# Nanobody variants against a Bacteroidota ASCH domain-containing protein

The starting design was a 119-residue nanobody (VHH) that sat across helices, strands and loops of its target, an ASCH domain-containing protein from Bacteroidota. All structures and binding effects here were computed, not measured, and may be mistaken.

Target sequence: MTQITEYWTQFVNTVKDDSLSNLELSGSFHFGGIEDATSIAALVVDGVKTATGSLLWVFEAENNSVPSVGEYNIITDSENKPVCVIQTISLSVVPFDEVDAQFAFDCGEGDRTLESWREMYWEYIESECQRIEKTPDMKTPLVCEYFKVVYKKPLDKK

Starting nanobody: EVQLVESGGGVVQPGGSLRLSCAASGFSFSQYGMSWVRQAPGKGPEWVSSINSDGSFIMYADSVKGRFTISRDNSKNTLYLQMNSLRPEDTALYYCAKDSKHGRNYGRSSQGTLVTVSS

Here is the predicted structure of the unmutated complex.
């Protein structure tokens, strides 16, 4: 019924391996703020962005589980339209100051440097910590996630 | 603590109008984009509209373009949805959500406000 549900069905219909017949969609989301969502989704489709970090304390504050390895999600653009399906391939919890240059590069945003990554993510951390009433420091834990694109064909027009 | 409180829902005839409000507290409202999401009985959540922090970027679902207008007043920490030319298919529970950088949290943290469009 929704475009997200239609896109998931479209992806599942292309899967020919019987061992994958019970695929479940975990959810859908966009990366970044709404004005950036379309451009960041393009980085994902192009293989430039293969990683993301999220503040662990947000999951705890909202009583949500962190992502599971193997789960599927749909990435959406600024109009909340589906762009691609990703699958989580690894996940670790890393203090902010221990995130390395490879992870920053694989996040694929900005100039892909660790310095730029730290500036962007510190702003993100401060903003979320103000919201959830926590005080961050350099050891603030991030959920560091790698993923791969498993489907990127556009939603079929009706 | 973060709170989002919706109001302005009700029963209206097809073609009518309603204005929804979402009062925000417990966070720096002016630094975040905001969204309206609706959920009809027995259906999953449906995104309606989004507005960025200063109002310079606005998007609508195709189903509501030209009929709904999102706006915000950062001095009052309030998000609005003006709904005109309402149709029966707009019947849903409407709620607002903060636009997060990781994007996963369209989950409902508020009660929402019910809009019923029927003759």
């Amino acid at each position: 019924m929704t475009q997200i549900t239609e896109y998931w069905t479209q992806f599942v219909n292309t899967v020919k391996d019987d061992s994958l017949s019970n695929l479940e969609l975990s959810g859908s989301f966009h990366f970044g703020g709404i004005e950036d969502a379309t451009s960041i989704a393009a980085l994902v489709v192009d293989g430039v962005k293969t990683a993301t970090g999220s503040l662990l304390w947000v999951f705890e504050a909202e009583n949500n589980s962190v992502p599971s390895v193997g789960e599927y999600n749909i990435i959406t653009d600024s109009e909340n339209k589906p762009v691609c399906v990703i699958q989580t391939i690894s996940l670790s919890v890393v203090p902010f100051d221990e995130v390395d240059a490879q992870f920053a590069f694989d996040c694929g945003e900005g100039d892909r440097t660790l310095e730029s990554w730290r500036e962007m993510y510190w702003e993100y951390i401060e903003s979320e910590c103000q919201r959830i009433e926590k005080t961050p420091d350099m050891k603030t834990p991030l959920v560091c996630e790698y993923f791969k694109v498993v489907y990127k064909k556009p939603l079929d027009k009706k | 603590e973060v709170q989002l409180v919706e109001s302005g829902g009700g029963v209206v005839q097809p073609g009518g109008s309603l204005r929804l409000s979402c009062a925000a507290s417990g966070f720096s409202f002016s630094q975040y984009g905001m969204s309206w999401v609706r959920q009809a009985p027995g259906k999953g959540p449906e995104w309606v509209s989004s507005i960025n922090s200063d109002g310079s970027f606005i998007m609508y679902a195709d189903s509501v373009k030209g009929r709904f207008t999102i706006s915000r007043d950062n001095s009052k920490n309030t998000l609005y949805l003006q709904m005109n030319s309402l149709r029966p298919e707009d019947t849903a529970l409407y709620y607002c959500a903060k636009d997060s950088k990781h994007g996963r949290n369209y989950g409902r943290s508020s009660q929402g406000t019910l809009v019923t469009v029927s003759s």

Residues are numbered sequentially along each chain, without an antibody numbering scheme. On one side, the nanobody's Val2, Phe27 and Lys98 lay against target Arg131, Lys98 formed a salt bridge with target Glu128, and Tyr32 hydrogen-bonded to target Ser127. On the other, its Trp47, Ser50, Asn52, Phe57 and Met59, in and around CDR2, covered target Ile34, Glu35 and the loop from Ser78 to Asn80. In CDR3, Asp99 hydrogen-bonded to the target's His30 and Ile34 backbone, while Arg104 rested on target Phe29 and Pro67 and paired with target Glu71 and Glu145. Each variant was made from the parent, meaning the best design so far, and compared with it.

Variant 1. Y106S, in CDR3, was predicted to leave binding about the same. The tyrosine had no stable contact with the target, whereas the serine hydrogen-bonded to target Glu62. A surface hydrogen bond competes with water, which may explain why this one brought no clear gain. The starting design remained the parent.

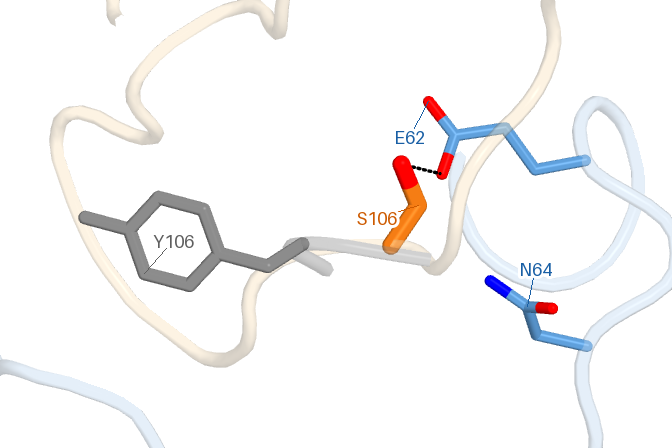
Y106S near target Glu62 and Asn64, with the old binder laid onto the new pose, the old side chain gray, the new one orange and target residues blue. The close-ups each come from a single predicted structure, whose polar contacts are dashed; the text follows the consensus of the predictions, so the two can differ.

Variant 2. H102V, also in CDR3, was predicted to strengthen binding greatly. The histidine had only grazed target Tyr124, but the valine nestled against Met120, Tyr121 and Tyr124 on a target helix. The nanobody's Gly103 also gained a backbone hydrogen bond with target Gly32, and its Tyr106 settled on target Phe29. A compact, nonpolar side chain probably suited this hydrophobic patch better than a polar ring and let the loop seat closely. This variant became the parent.

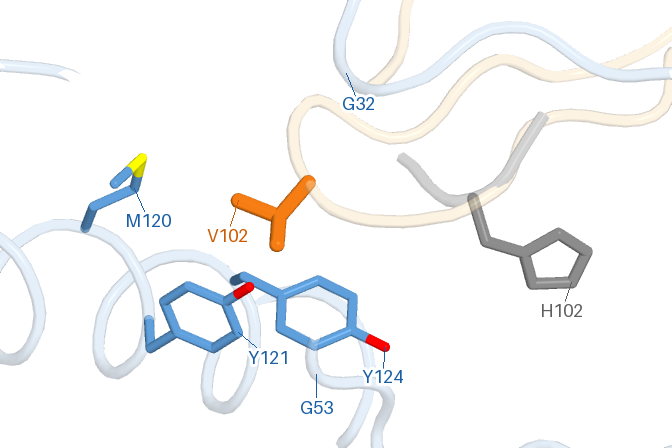
H102V with target Gly32, Met120, Tyr121 and Tyr124, the old binder overlaid on the new pose.

Variant 3. Y106D was expected to help. The tyrosine had lain on target Phe29, while the aspartate only skimmed the target strand at Ser28 and Phe29. Elsewhere, nanobody Gln3 gained a hydrogen bond to the backbone of target Arg131, and nanobody Val2 lost its contact with that residue. These contacts did not clearly account for the improvement. The change was carried forward, making H102V+Y106D the parent.

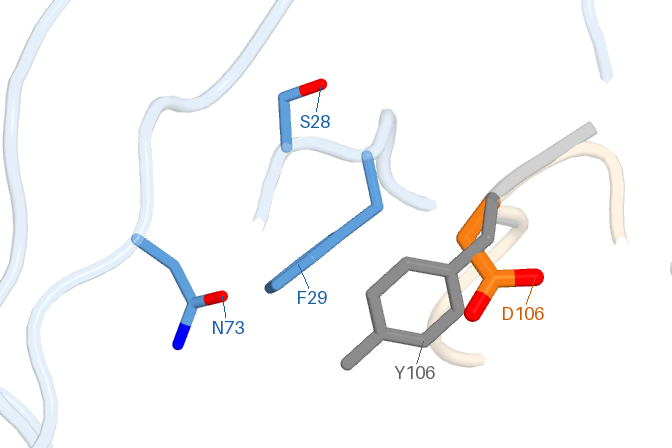
Y106D beside target Ser28, Phe29 and Asn73.

Variant 4. S100Y was expected to hurt considerably. In the parent, this CDR3 serine made a backbone hydrogen bond with target Gly33 and also bonded to target Glu128. The tyrosine kept both links, pressed against target Tyr124 and Glu128, and hydrogen-bonded to target Arg131. However, nanobody Tyr32 lost its hydrogen bonds to the target's Glu128 and Ser127 backbone. The large ring may have gained its contacts by crowding out a well-placed neighbor, and the change was dropped.

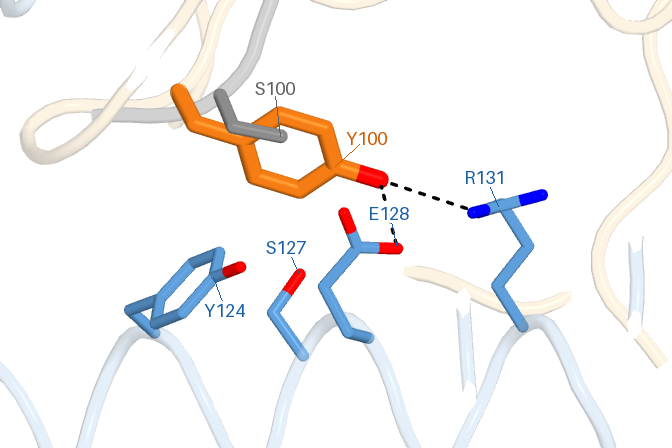
S100Y with target Tyr124, Ser127, Glu128 and Arg131.

Variant 5. With N105T, binding was predicted to weaken sharply. The asparagine had lain against target His30, paired with it backbone to backbone, and hydrogen-bonded to the backbone of target Gly32. The threonine held no lasting contact, and the nanobody's Ser100 and Arg108 lost hydrogen bonds to target Glu128 and Asn64, respectively. Threonine is shorter and branches next to the backbone, so it probably could neither reach as far nor support the same CDR3 shape. Asn105 was kept.

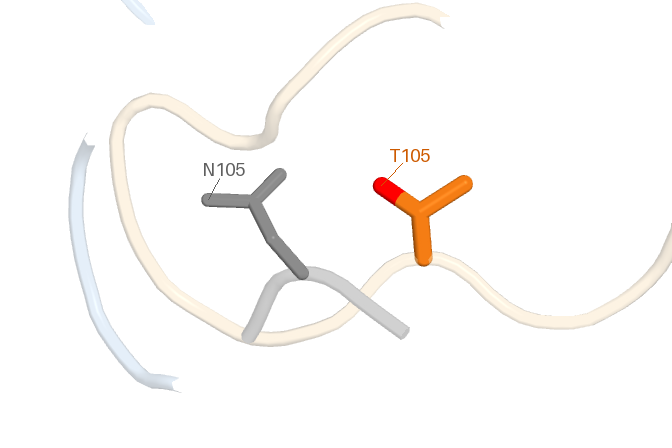
N105T with the old binder overlaid on the new pose and no target residue near enough to draw.

Variant 6. Y32H, in CDR1, was predicted to weaken binding by a wide margin. The tyrosine had leaned on target Glu128 and hydrogen-bonded to both that residue and the backbone of target Ser127. The histidine found no consistent partner. Although it can also form hydrogen bonds, its shorter reach and smaller ring likely fitted this helix less well. The parent was unchanged.

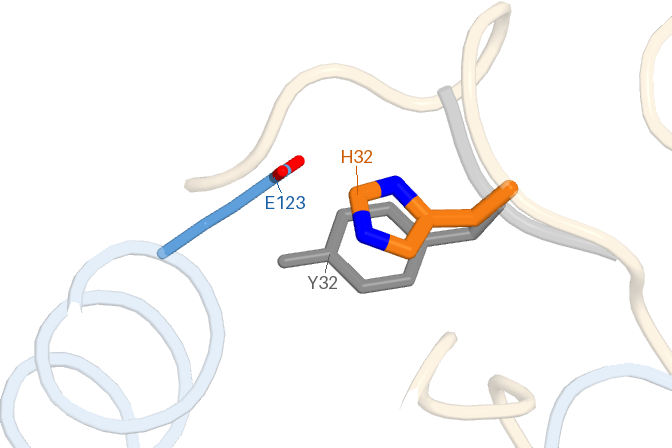
Y32H near target Glu123, the old binder overlaid on the new pose.

Variant 7. G103D was expected to hurt a great deal. The glycine had made a backbone hydrogen bond with target Gly32. The aspartate instead contacted and hydrogen-bonded to target Ser54 and Tyr124, while nanobody Asn105 lost its backbone pairing with target His30. Adding a side chain seemed to pull CDR3 out of register with the target backbone, at a cost the new bonds did not repay. Glycine stayed.

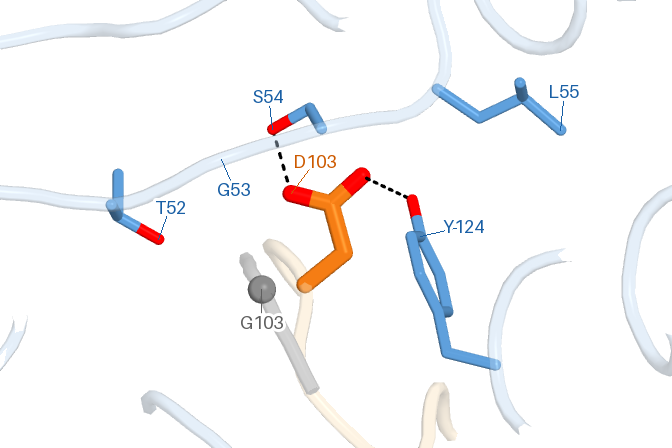
G103D among target Thr52, Gly53, Ser54, Leu55 and Tyr124.

Variant 8. For V102Y, the prediction was much weaker binding. The tyrosine still met target Met120 and Tyr124 but lacked the valine's contact with target Tyr121, and the backbone bond between nanobody Gly103 and target Gly32 disappeared. That bond had also been absent with histidine here, suggesting that either ring was too bulky for the loop to lie close. The parent kept Val102.

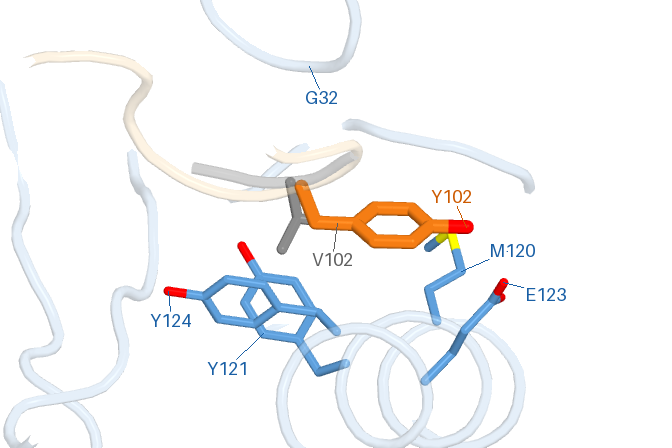
V102Y with target Gly32, Met120, Tyr121 and Tyr124.

Variant 9. Q31R, in CDR1, was predicted to weaken binding. The glutamine had hydrogen-bonded to target Ser127, whereas the arginine merely rested against it. No other contact changed, so the missing bond was the likeliest cause. An amide can both donate and accept hydrogen bonds, while arginine's side chain only donates. The change was not retained.

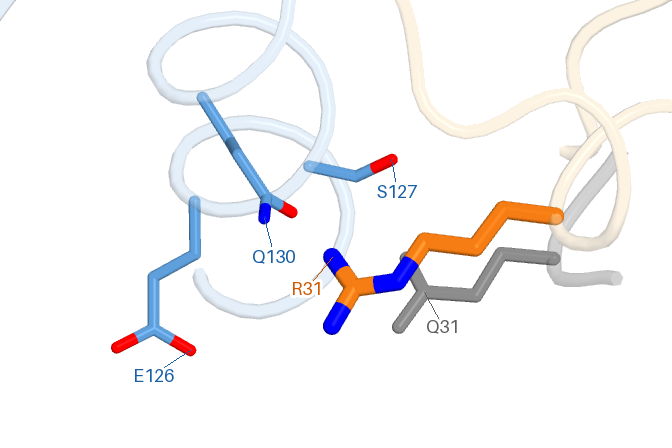
Q31R beside target Glu126, Ser127 and Gln130.

Variant 10. N52D, in CDR2, was expected to make little difference. The asparagine had sat against target Glu35, and the aspartate placed a negative charge next to that acidic residue. Meanwhile, nanobody Lys101 gained a salt bridge with the same glutamate, and nanobody Asp62 came near the like-charged target Glu79. Attraction and repulsion may have roughly canceled, and the parent stood.

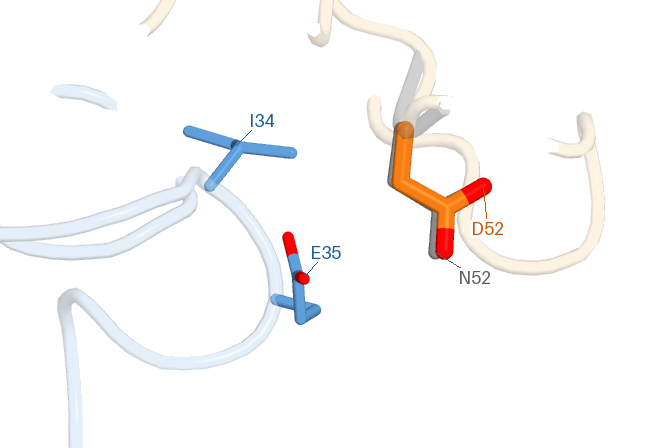
N52D next to target Ile34 and Glu35.

Variant 11. D99P was expected to hurt severely. The aspartate, at the start of CDR3, had hydrogen-bonded to target His30 and the backbone of target Ile34. The variant could not be placed reliably on the target, so its contacts were unknown. Proline lacks both the carboxylate and a backbone NH, and its ring restricts the chain, any of which could have unsettled the loop. Asp99 was retained.

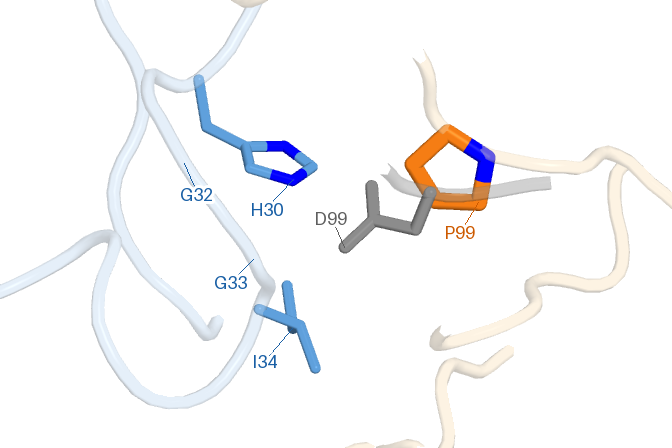
D99P laid onto the parent's pose, with target His30, Gly32, Gly33 and Ile34.

Variant 12. K98Y, just before CDR3, left predicted binding essentially unchanged. The lysine had formed a salt bridge with target Glu128 but also lay against the positively charged target Arg131. The tyrosine gave up the salt bridge, stayed against that arginine, and hydrogen-bonded to it and to target Glu62. Nanobody Val2 and Tyr32 also gained contact with the arginine, while nanobody Gln3, Asp99 and Ser100 lost hydrogen bonds. New contacts and relief from repulsion plausibly offset the losses. The parent kept Lys98.

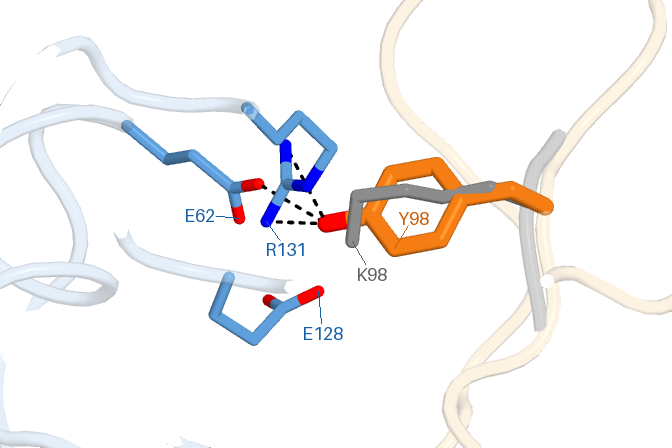
K98Y with target Glu62, Glu128 and Arg131.

Variant 13. D106S was predicted to weaken binding substantially. The aspartate had lightly brushed target Ser28 and Phe29, and the serine made equally faint contact with target Val58, Glu62 and Arg131. The whole nanobody shifted, its Phe27 leaving target Arg131 and its Tyr32 losing the bond to the backbone of target Ser127. Serine had been as good as tyrosine in variant 1, but that was with histidine at position 102. Aspartate may have favored this parent's pose indirectly, though its contacts did not show how. It stayed in place.

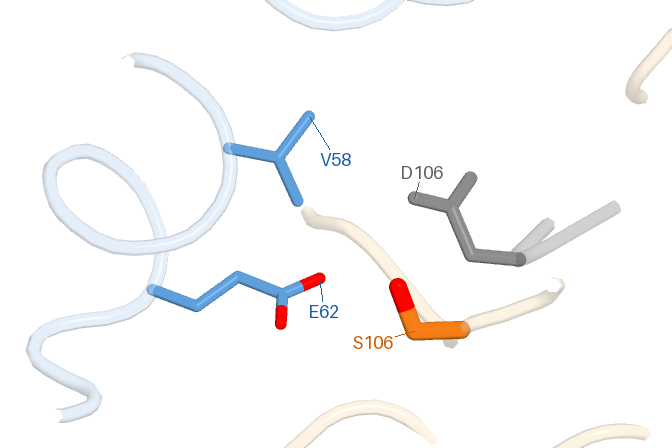
D106S near target Val58 and Glu62, the old binder overlaid on the new pose.

Variant 14. F57V, in CDR2, was expected to hurt greatly. The phenylalanine had spanned target Ile34, Glu35 and Ser78, whereas the valine scarcely reached the isoleucine. Nanobody Met59 gained contact with target Ser78 without making up the difference. Hydrophobicity alone appeared insufficient where a broad ring had bridged a helix and a loop, and the change was set aside.

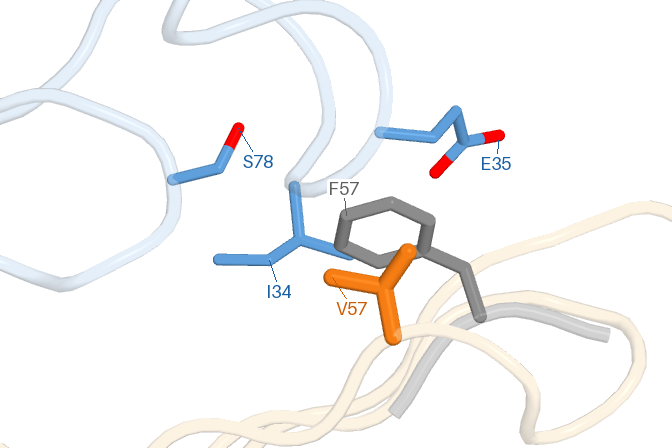
F57V with target Ile34, Glu35 and Ser78.

Variant 15. F57K was predicted to leave binding far weaker. In place of the ring's broad contact, the lysine only grazed target Glu35 and formed no salt bridge with it. The nanobody's Phe27 also came off target Arg131, and its Tyr32 lost the bond to target Ser127. Together with F57V, this suggested that the site favored a wide, flat side chain over a small or positively charged one. Phe57 was kept.

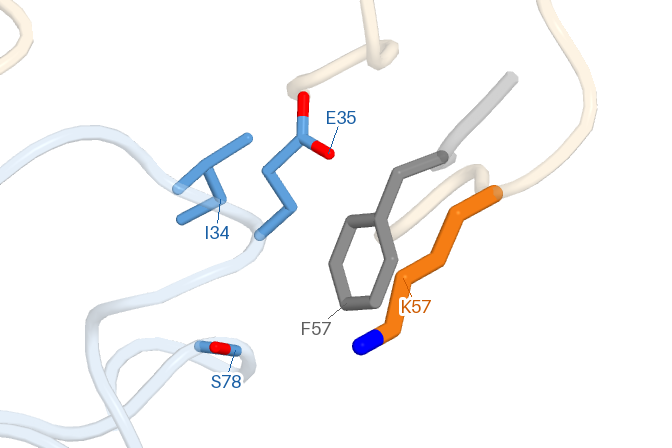
F57K with target Ile34, Glu35 and Ser78.

The best design overall was H102V+Y106D, from variant 3. It was predicted to bind far more strongly than the start, and its interface was modelled with confidence.

Final nanobody: EVQLVESGGGVVQPGGSLRLSCAASGFSFSQYGMSWVRQAPGKGPEWVSSINSDGSFIMYADSVKGRFTISRDNSKNTLYLQMNSLRPEDTALYYCAKDSKVGRNDGRSSQGTLVTVSS

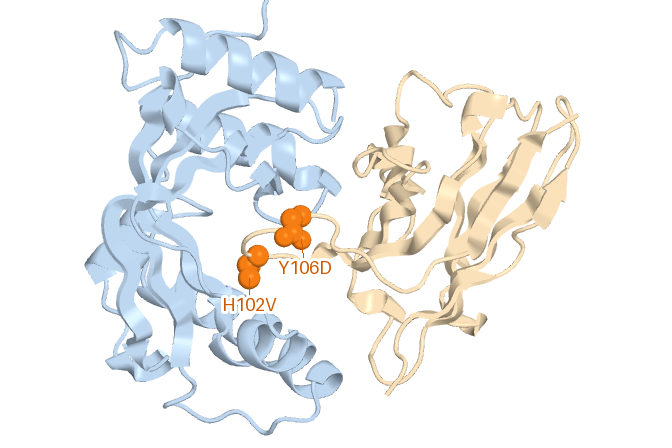
The final complex, with the target pale blue, the nanobody pale orange and the H102V+Y106D side chains as orange spheres.

Overall, the predictions favored a CDR3 lying closely along the target backbone from His30 to Ile34. That meant aspartate at nanobody position 99, a small serine at 100, glycine at 103 and asparagine at 105, with a compact hydrophobic residue at 102 against target Met120, Tyr121 and Tyr124. Aspartate was preferred at 106 despite making little contact. Nanobody Arg104 paired with target Glu71 and Glu145 but was never varied.

Outside CDR3, the predictions favored a broad aromatic ring at nanobody position 57 over target Ile34, Glu35 and Ser78, along with glutamine at 31 and tyrosine at 32 to hydrogen-bond to the helix bearing target Ser127 and Glu128. Nanobody positions 52 and 98 each tolerated the one alternative tried. The changes to avoid were extra bulk at 100, 102 or 103, proline at 99, threonine at 105, serine at 106, and replacements that gave up the contacts at 31, 32 or 57. New side-chain contacts were not expected to help when they came at the expense of the loop's close backbone fit.